Student: A leucine at the end of a helix stands out in this site on the recombination enhancement RecA-dependent nuclease from Pseudomonadota. The binder is a nanobody.

The target sequence is: MKRAPTAAEKRHMGRVAALGCILCDHLGLGATPAQVHHVREGQGMSQRASNFLTVPLCPEHHQGNTGLHGLGTSAFERTYRLSELDLLAMTLERLEAGCR

The starting nanobody is: QVQLVESGGGLVQPGGSLRLSCAASGFEDEDYELLALGWFRQAPGQGLEAVAAIIIAGGILYYADSVKGRFTISRDNSKNTLYLQMNSLRAEDTAVYYCAARFIGRRNPRRPYQYWGQGTLVTVSS

Structure prediction before any mutation:
């Protein structure tokens, strides 16, 4: 299957998930348990997604009809005015704020 | 100037219904596109809780788990009015209810909604 994550990768993805859904937070909808989504924007079809390029999305915003996979990245961006890279930037900003 | 004014609050028995309205004005004075409209509530001694919201571009509705199936958010674009229909009310729904608006370019992760009404009190009691 896929290679196992390193300890550093597991720590990073755990910190990402612990933020809660970044879209719910952005929309002011409260803390919502999140899944980790691997950002694919700018990557080729055969490239593996980096475990460090991850964003936290709740099941609905990740896999649901109103989410990234259900809408697709273009419709998601038209709906929420956010690209995958925007979500990644927001996630990294939140992780940085937490390290202070 | 963007203004939001809530109305329709009051005293109601458990199991009853109430409809809140939020009259919005001044949206044309805002340079940025409207992203979302929402209802929030705050019970005495509690933090602010999101109750329901509409994401404008996609018409997507959000409801807090505690109100799903009992409350319905809706909007009348021709009257610039947001509604919250509250059915099967319970004592724990007692709170001050606020209407709020979020515009795209006014980004502040700690304050996602920029404009707020003064609130309307809903009391659910025997």
């Amino acid at each position: 299957m896929k290679r196992a994550p390193t300890a550093a990768e597991k720590r990073h993805m755990g910190r990402v998930a612990a933020l809660g859904c970044i879209l719910c937070d952005h929309l002011g909808l409260g803390a919502t348990p999140a899944q980790v989504h691997h950002v694919r924007e700018g990557q080729g079809m055969s490239q593996r997604a980096s475990n460090f390029l991850t964003v936290p999305l709740c099941p609905e915003h990740h896999q649901g009809n109103t989410g990234l996979h259900g809408l697709g990245t273009s419709a998601f961006e038209r709906t929420y005015r956010l690209s995958e890279l925007d979500l990644l930037a927001m996630t990294l900003e939140r992780l940085e704020a937490g390290c202070r | 100037q963007v203004q939001l004014v809530e109305s329709g609050g009051g005293l109601v028995q458990p199991g009853g219904s109430l409809r809140l309205s939020c009259a919005a004005s001044g949206f044309e004075d805002e340079d940025y596109e409207l992203l979302a409209l929402g209802w929030f509530r705050q019970a005495p001694g509690q933090g602010l809780e999101a109750v329901a919201a509409i994401i404008i571009a996609g018409g997507i509705l959000y409801y807090a788990d505690s109100v799903k199936g009992r409350f319905t958010i809706s909007r009348d674009n021709s009257k610039n009015t947001l509604y919250l229909q509250m059915n099967s009310l319970r004592a724990e729904d007692t709170a001050v209810y606020y209407c709020a608006a979020r515009f795209i370019g006014r980004r502040n992760p700690r304050r996602p909604y920029q404009y707020w009404g003064q609130g309307t009190l809903v009391t659910v009691s025997s």

How does the nanobody meet that leucine?

Tutor: Numbering each chain sequentially, without an antibody scheme, that is the target's Leu27, and the binder's Ile55 and Tyr113 rest against it. All structures and binding effects here are computed estimates, untested by experiment. Each step is compared with the reference, the best design so far.

Student: If Ile55Leu/Ile60Asn goes into the binder, is the complex more or less stable?

Tutor: Much less stable, by prediction. In the reference, Ile55 lies against the target's Leu27 and Tyr80, and Ile60 against its Thr66. Leucine moves a branch point and asparagine replaces hydrocarbon with a polar amide, so either might spoil the fit. The variant has no reliable pose to show which.

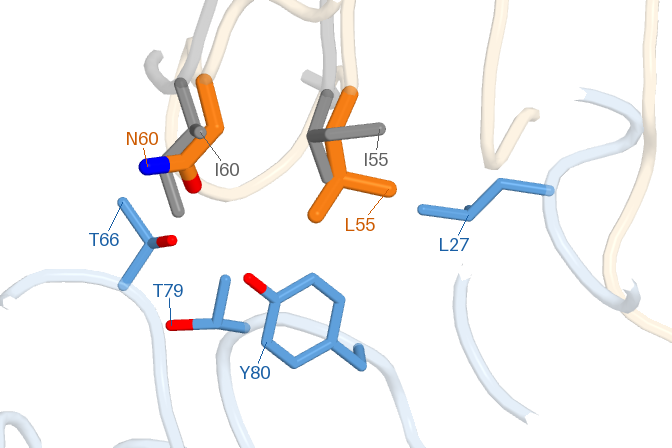
Ile55Leu/Ile60Asn near target Leu27, Thr66, Thr79 and Tyr80, with old side chains gray, new ones orange and target residues blue. Each close-up shows one of several predicted models, with close polar atoms joined by dashes; some don't hold up in repeat predictions, and the text doesn't count them.

Student: Tell me whether Leu35Tyr/Ile55Thr gains or loses affinity.

Tutor: It loses a great deal of predicted affinity. The binder's Leu35 and Ile55 both touch target Tyr80 in the reference. Tyrosine may crowd that spot while the smaller, polar threonine covers less of it, though the variant cannot be placed with confidence.

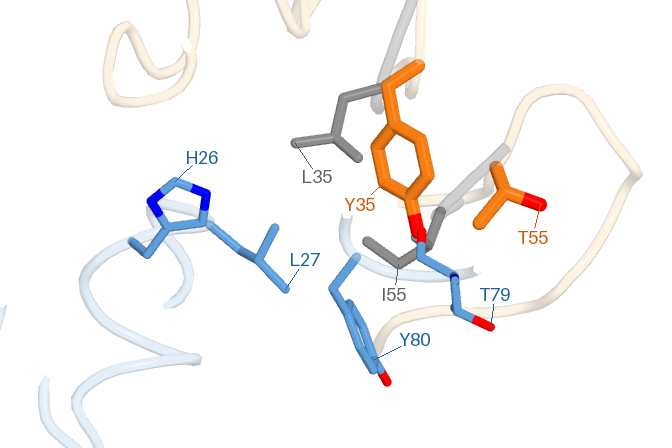
Leu35Tyr/Ile55Thr laid onto the reference pose, with target His26, Leu27, Thr79 and Tyr80.

Student: Does Tyr62Leu/Tyr113Phe undermine what the reference does well?

Tutor: Yes, it is predicted to undermine it badly. Binder Tyr62 leans on target Leu29, and binder Tyr113 hydrogen-bonds to the backbone of target Leu27. Leucine has less reach than tyrosine, and phenylalanine lacks the hydroxyl for that bond. With no dependable pose, either loss remains a possible cause.

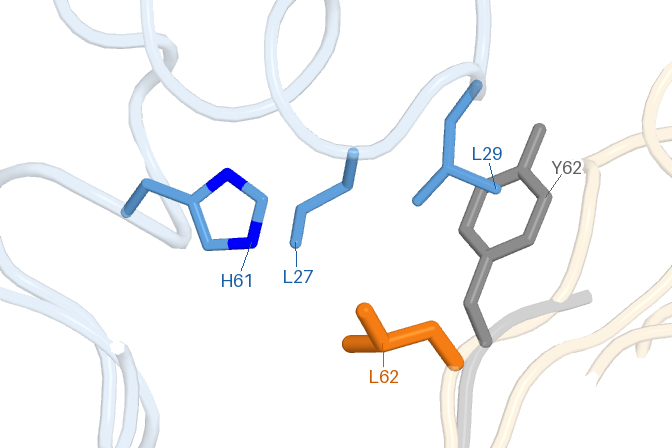
Tyr62Leu beside target Leu27, Leu29 and His61.

Student: Does Leu35Ile/Tyr62Lys weaken or strengthen the binder's grip?

Tutor: It weakens the modelled grip. Binder position 35 trades target Tyr80 for Arg81. Lys62 still touches the target's Leu29, reaches its His61, and hydrogen-bonds to His61 and Thr66, while binder Ile55 picks up target Thr79. These added contacts do not explain the decline; perhaps they fail to repay the cost of drawing lysine out of water.

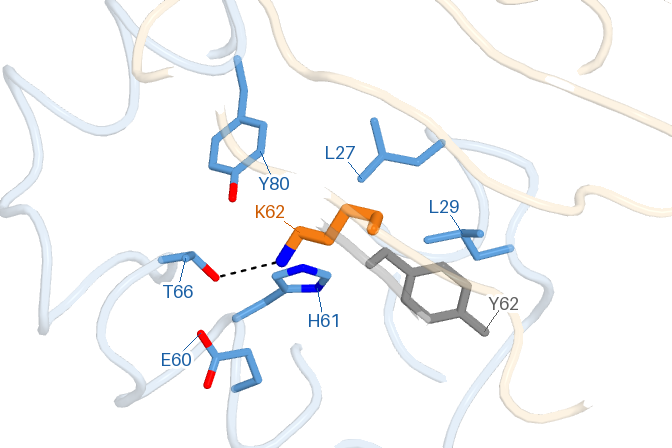
Tyr62Lys among target residues including Leu29, Glu60, His61 and Thr66.

Student: Does Glu30Pro/Pro112Ala bind less well than the reference?

Tutor: No, it is predicted to bind far better, and it replaces the starting design as the reference. Binder position 30 makes no lasting contact before or after. Pro112 rests on target Gly28, whereas Ala112 only grazes target His26, and the pose shifts. Binder Pro109 gains a backbone hydrogen bond to target His26 and contact with target Arg81. Binder Arg102 settles against target Leu27 but loses a hydrogen bond to His26, and binder Tyr113 lets go of Leu27 altogether. Proline restricts the backbone, so adding one in CDR1 and removing one from CDR3 may reseat the loops, but neither mutation can take the credit alone.

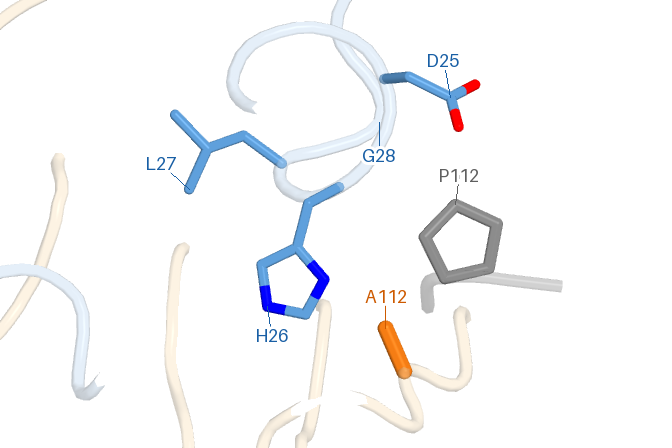
Pro112Ala beside target Asp25, His26, Leu27 and Gly28.

Student: With Glu28Asp/Ala36Leu, would you call the result a stronger or weaker binder?

Tutor: Stronger, as computed, and both mutations join the reference. Neither acid at binder position 28 holds steadily to the target. Nor does Ala36, but Leu36 reaches target Leu27. Covering more of that hydrophobic side chain is a plausible source of the gain, although the mutations arrive together.

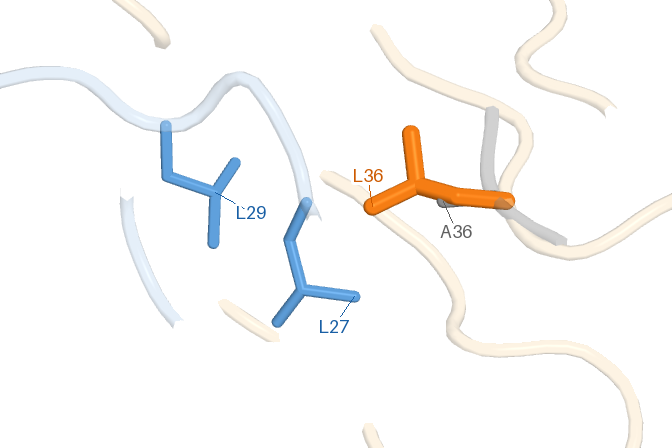
Ala36Leu with target Leu27 and Leu29.

Student: If Tyr32Phe/Leu36Ala goes in, is the complex more or less stable?

Tutor: The predicted complex is much less stable. Binder position 32 has no persistent contact with either ring. Shortening Leu36 removes its contact with target Leu27, and binder Glu33 stops nestling against target Arg81. This supports a role for Leu36, though losing the hydroxyl at 32 could also matter.

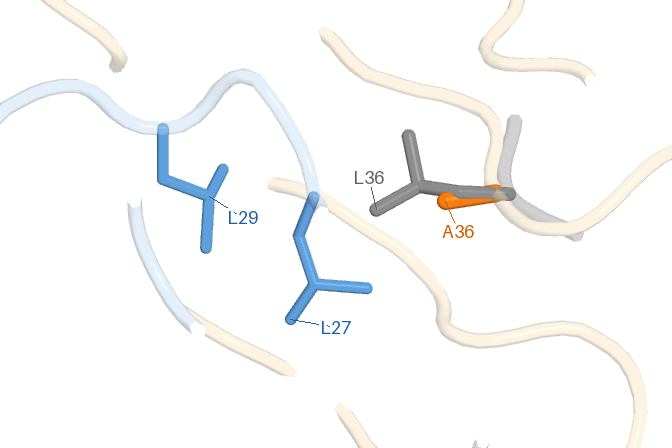
Leu36Ala with target Leu27 and Leu29.

Student: Tell me whether Ala57Arg/Arg111Thr gains or loses affinity.

Tutor: Neither; expected affinity is about the same, so the reference stays. Like alanine, Arg57 touches target Thr79, and it adds a hydrogen bond to the backbone of target Arg78. It also lies against target Arg81, bringing positive charges together. Thr111 gives up a faint contact with target His26. Elsewhere, binder Arg106 gains a backbone hydrogen bond to Arg81, while binder Glu33 loses its packing there. The gains and costs may cancel.

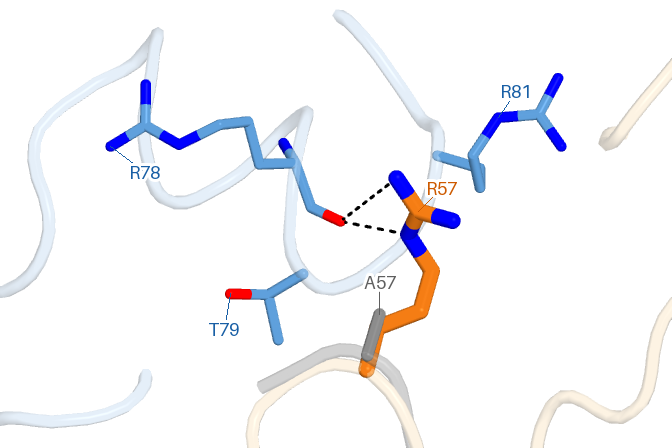
Ala57Arg beside target Arg78, Thr79 and Arg81.

Student: Does Pro109Leu/Arg110Gly undermine the reference?

Tutor: Yes, severely, in the prediction. In the reference, binder Arg110 lies along the target's Asp86 and Met90 and forms a salt bridge with Asp86. Glycine keeps none of this. Leu109 touches target Arg81 and Leu82 but lacks proline's backbone bond to target His26, and binder Ile104 moves from Arg81 to His26. Removing proline while adding glycine probably loosens the loop too.

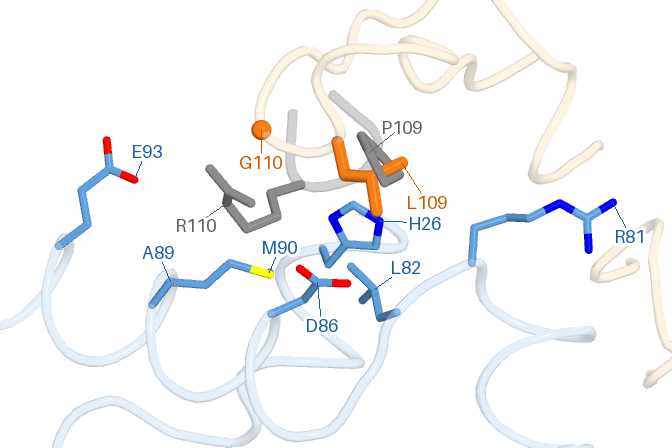
Pro109Leu/Arg110Gly near target His26, Arg81, Leu82, Asp86 and Met90.

Student: Does Arg110Pro/Arg111Asn weaken or strengthen the grip?

Tutor: It greatly weakens the predicted grip. Pro110 touches target Arg81 instead of Asp86 and Met90, so the salt bridge disappears, and Asn111 no longer brushes target His26. Binder Pro109 also loses its hold on His26 and Arg81, suggesting that consecutive prolines bend the loop unfavorably.

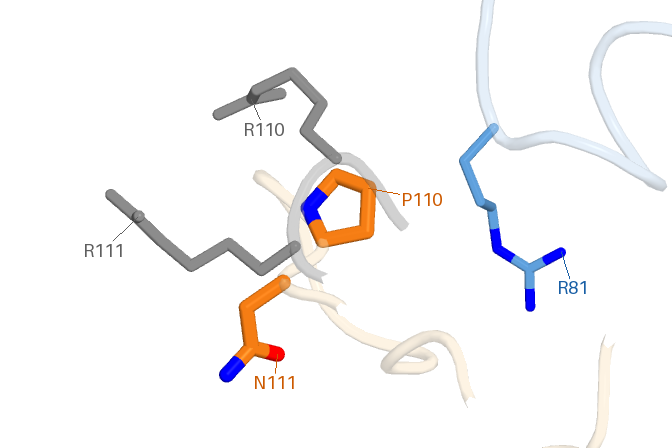
Arg110Pro/Arg111Asn near target Arg81, with the old binder laid onto the new pose.

Student: Does Glu33Arg/Arg110Leu bind less well than the reference?

Tutor: Yes, far less well by prediction, and no trustworthy pose emerges. The reference pairs binder Glu33 with target Arg81, and binder Arg110 with target Asp86. These mutations remove the binder's half of each salt bridge, and Arg33 might also repel Arg81.

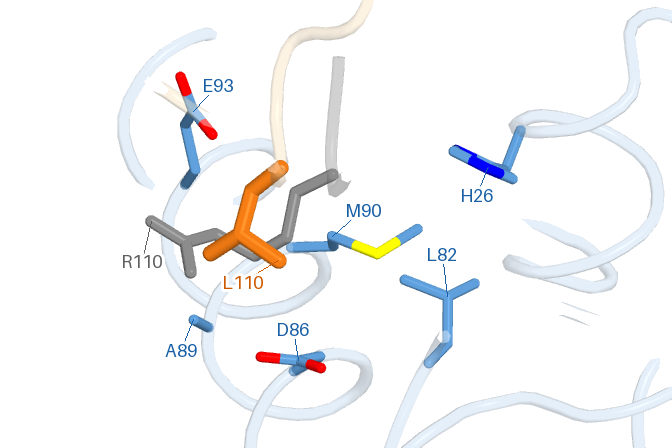
Arg110Leu near target Asp86, Ala89, Met90 and Glu93.

Student: Would you call Pro109Gln/Arg110Trp a stronger or weaker binder?

Tutor: Weaker, as modelled. Trp110 covers the target's Asp86, Ala89 and Met90 and hydrogen-bonds to Asp86, but has no charge for a salt bridge. Gln109 merely skims the target's His26, Arg81 and Leu82, without proline's backbone bond. The broad ring may make up for only part of what is lost.

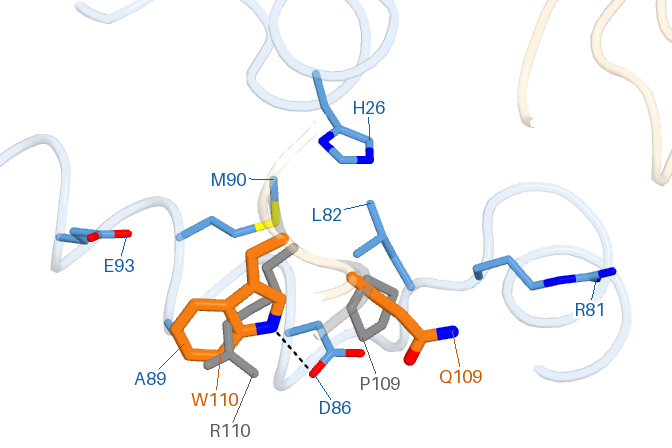
Pro109Gln/Arg110Trp near target His26, Arg81, Leu82, Asp86, Ala89 and Met90.

Student: If Leu35Asp/Leu36Pro goes in, is the complex more or less stable?

Tutor: It is expected to be far less stable. Both binder leucines touch target Leu27 in the current reference. Aspartate would put a charge beside that nonpolar surface, and proline could distort the backbone. This is chemical inference, since the variant's placement is uncertain.

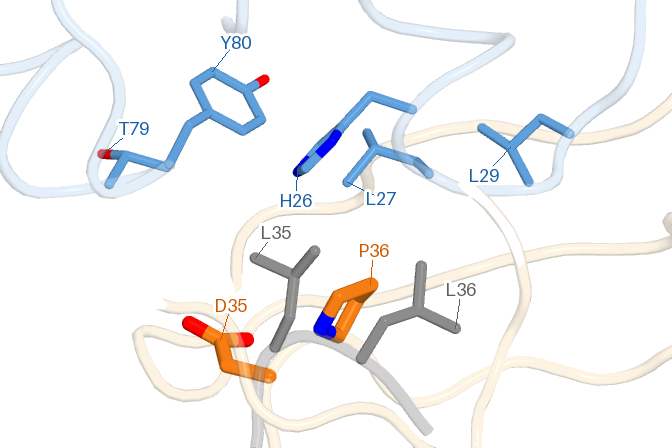
Leu35Asp/Leu36Pro near target Leu27, Leu29, Thr79 and Tyr80.

Student: Tell me whether Ala57Gln/Arg110Phe gains or loses affinity.

Tutor: It loses computed affinity. Gln57 keeps alanine's contact with target Thr79, and Phe110 still lies against target Asp86 and Met90. The salt bridge goes, however, as does binder Pro109's backbone bond to target His26. Covering this patch seems a poor substitute for also matching its charge.

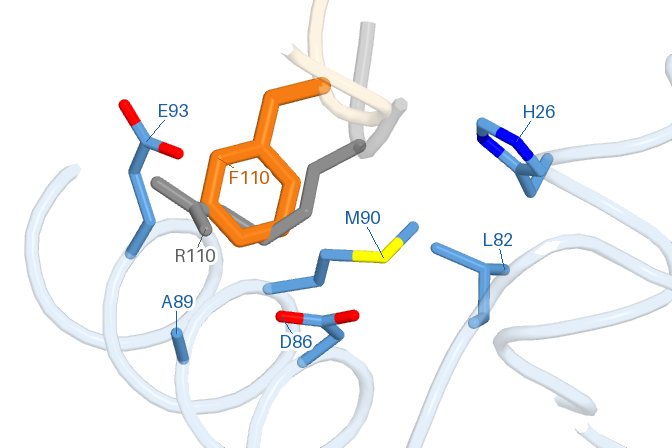
Arg110Phe near target His26, Asp86, Ala89 and Met90.

Student: Does Ile55Tyr/Tyr62Phe undermine what the reference does well?

Tutor: Yes, the predicted setback is large. Tyr55 keeps the target's Leu27 and Tyr80 and adds its Thr79, but binder Ala57 loses Thr79. Phe62 no longer holds target Leu29, while binder Ile60 gains target Leu71. A bulky ring at 55 may displace its neighbors, or the hydroxyl at 62 may matter; this pair cannot separate those explanations.

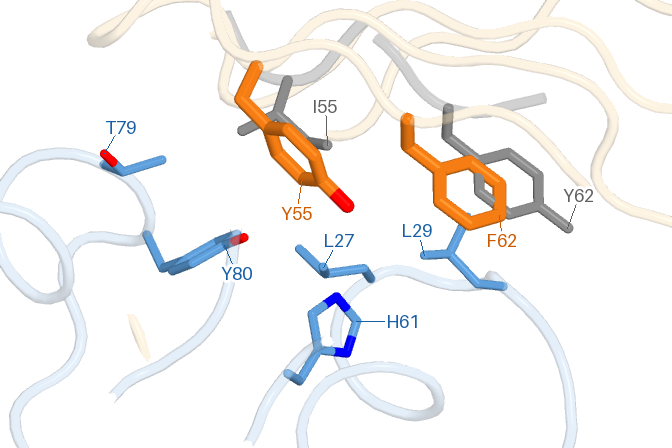
Ile55Tyr/Tyr62Phe with target Leu27, Leu29, His61, Thr79 and Tyr80.

Student: Does Leu35Lys/Arg110Trp weaken or strengthen the grip?

Tutor: It sharply weakens the modelled grip. Lys35 stays against target Leu27 and hydrogen-bonds to the backbone of target Thr79, and binder Leu36 gains target Leu29. Trp110 touches target Asp86 and Met90 without arginine's salt bridge. That loss, together with a charge beside Leu27, probably outweighs the additions.

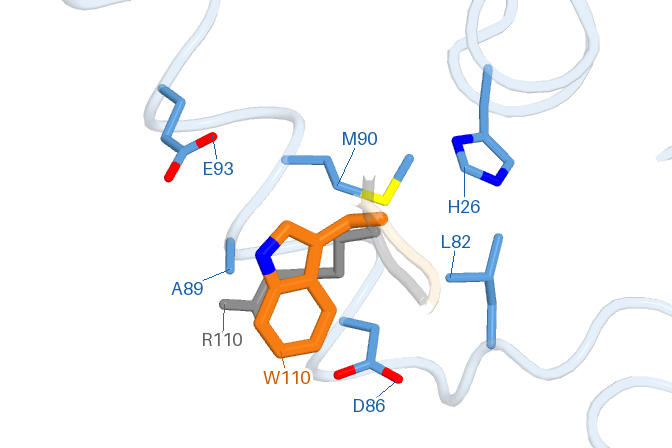
Arg110Trp near target Leu82, Asp86, Ala89 and Met90.

Student: Which design comes out best overall?

Tutor: The one carrying Glu28Asp/Glu30Pro/Ala36Leu/Pro112Ala. It is predicted to bind far better than the start, with moderate confidence in its interface.

Its sequence is: QVQLVESGGGLVQPGGSLRLSCAASGFDDPDYELLLLGWFRQAPGQGLEAVAAIIIAGGILYYADSVKGRFTISRDNSKNTLYLQMNSLRAEDTAVYYCAARFIGRRNPRRAYQYWGQGTLVTVSS

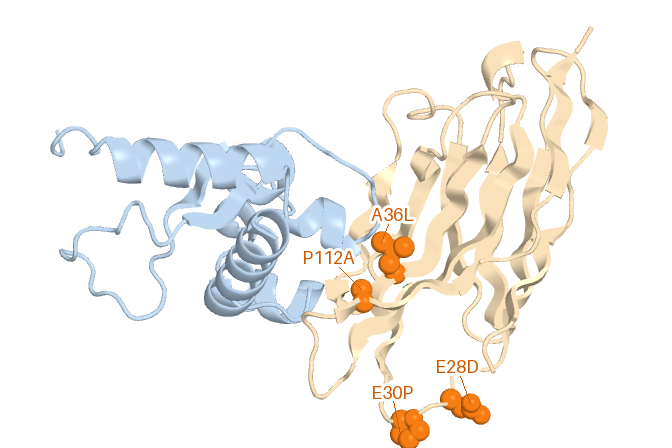
The whole final complex, with the target pale blue, the binder pale orange and side chains that differ from the start as orange spheres.

Student: What does this target want from a binder?

Tutor: The predictions favor aliphatic side chains around target Leu27, supplied by binder Leu35, Leu36 and Ile55, with Ile55 also meeting target Tyr80. Nearby, the binder's Tyr62 and Ala50 cover target Leu29, and its Arg102 and Pro109 make hydrogen bonds with target His26 that involve backbone atoms. They also favor complementary charges, with binder Glu33 facing target Arg81, and binder Arg110 pairing with target Asp86 while lying along target Met90. Binder position 57 appears to have room for more than alanine, without a clear benefit.

Because the mutations come in pairs, lessons about single positions remain inferences. On that footing, the predictions favor keeping Tyr62 and Pro109, avoiding charges or bulky rings at binder positions 35 and 55, and not trading Arg110 for a neutral residue, even one that covers the same patch.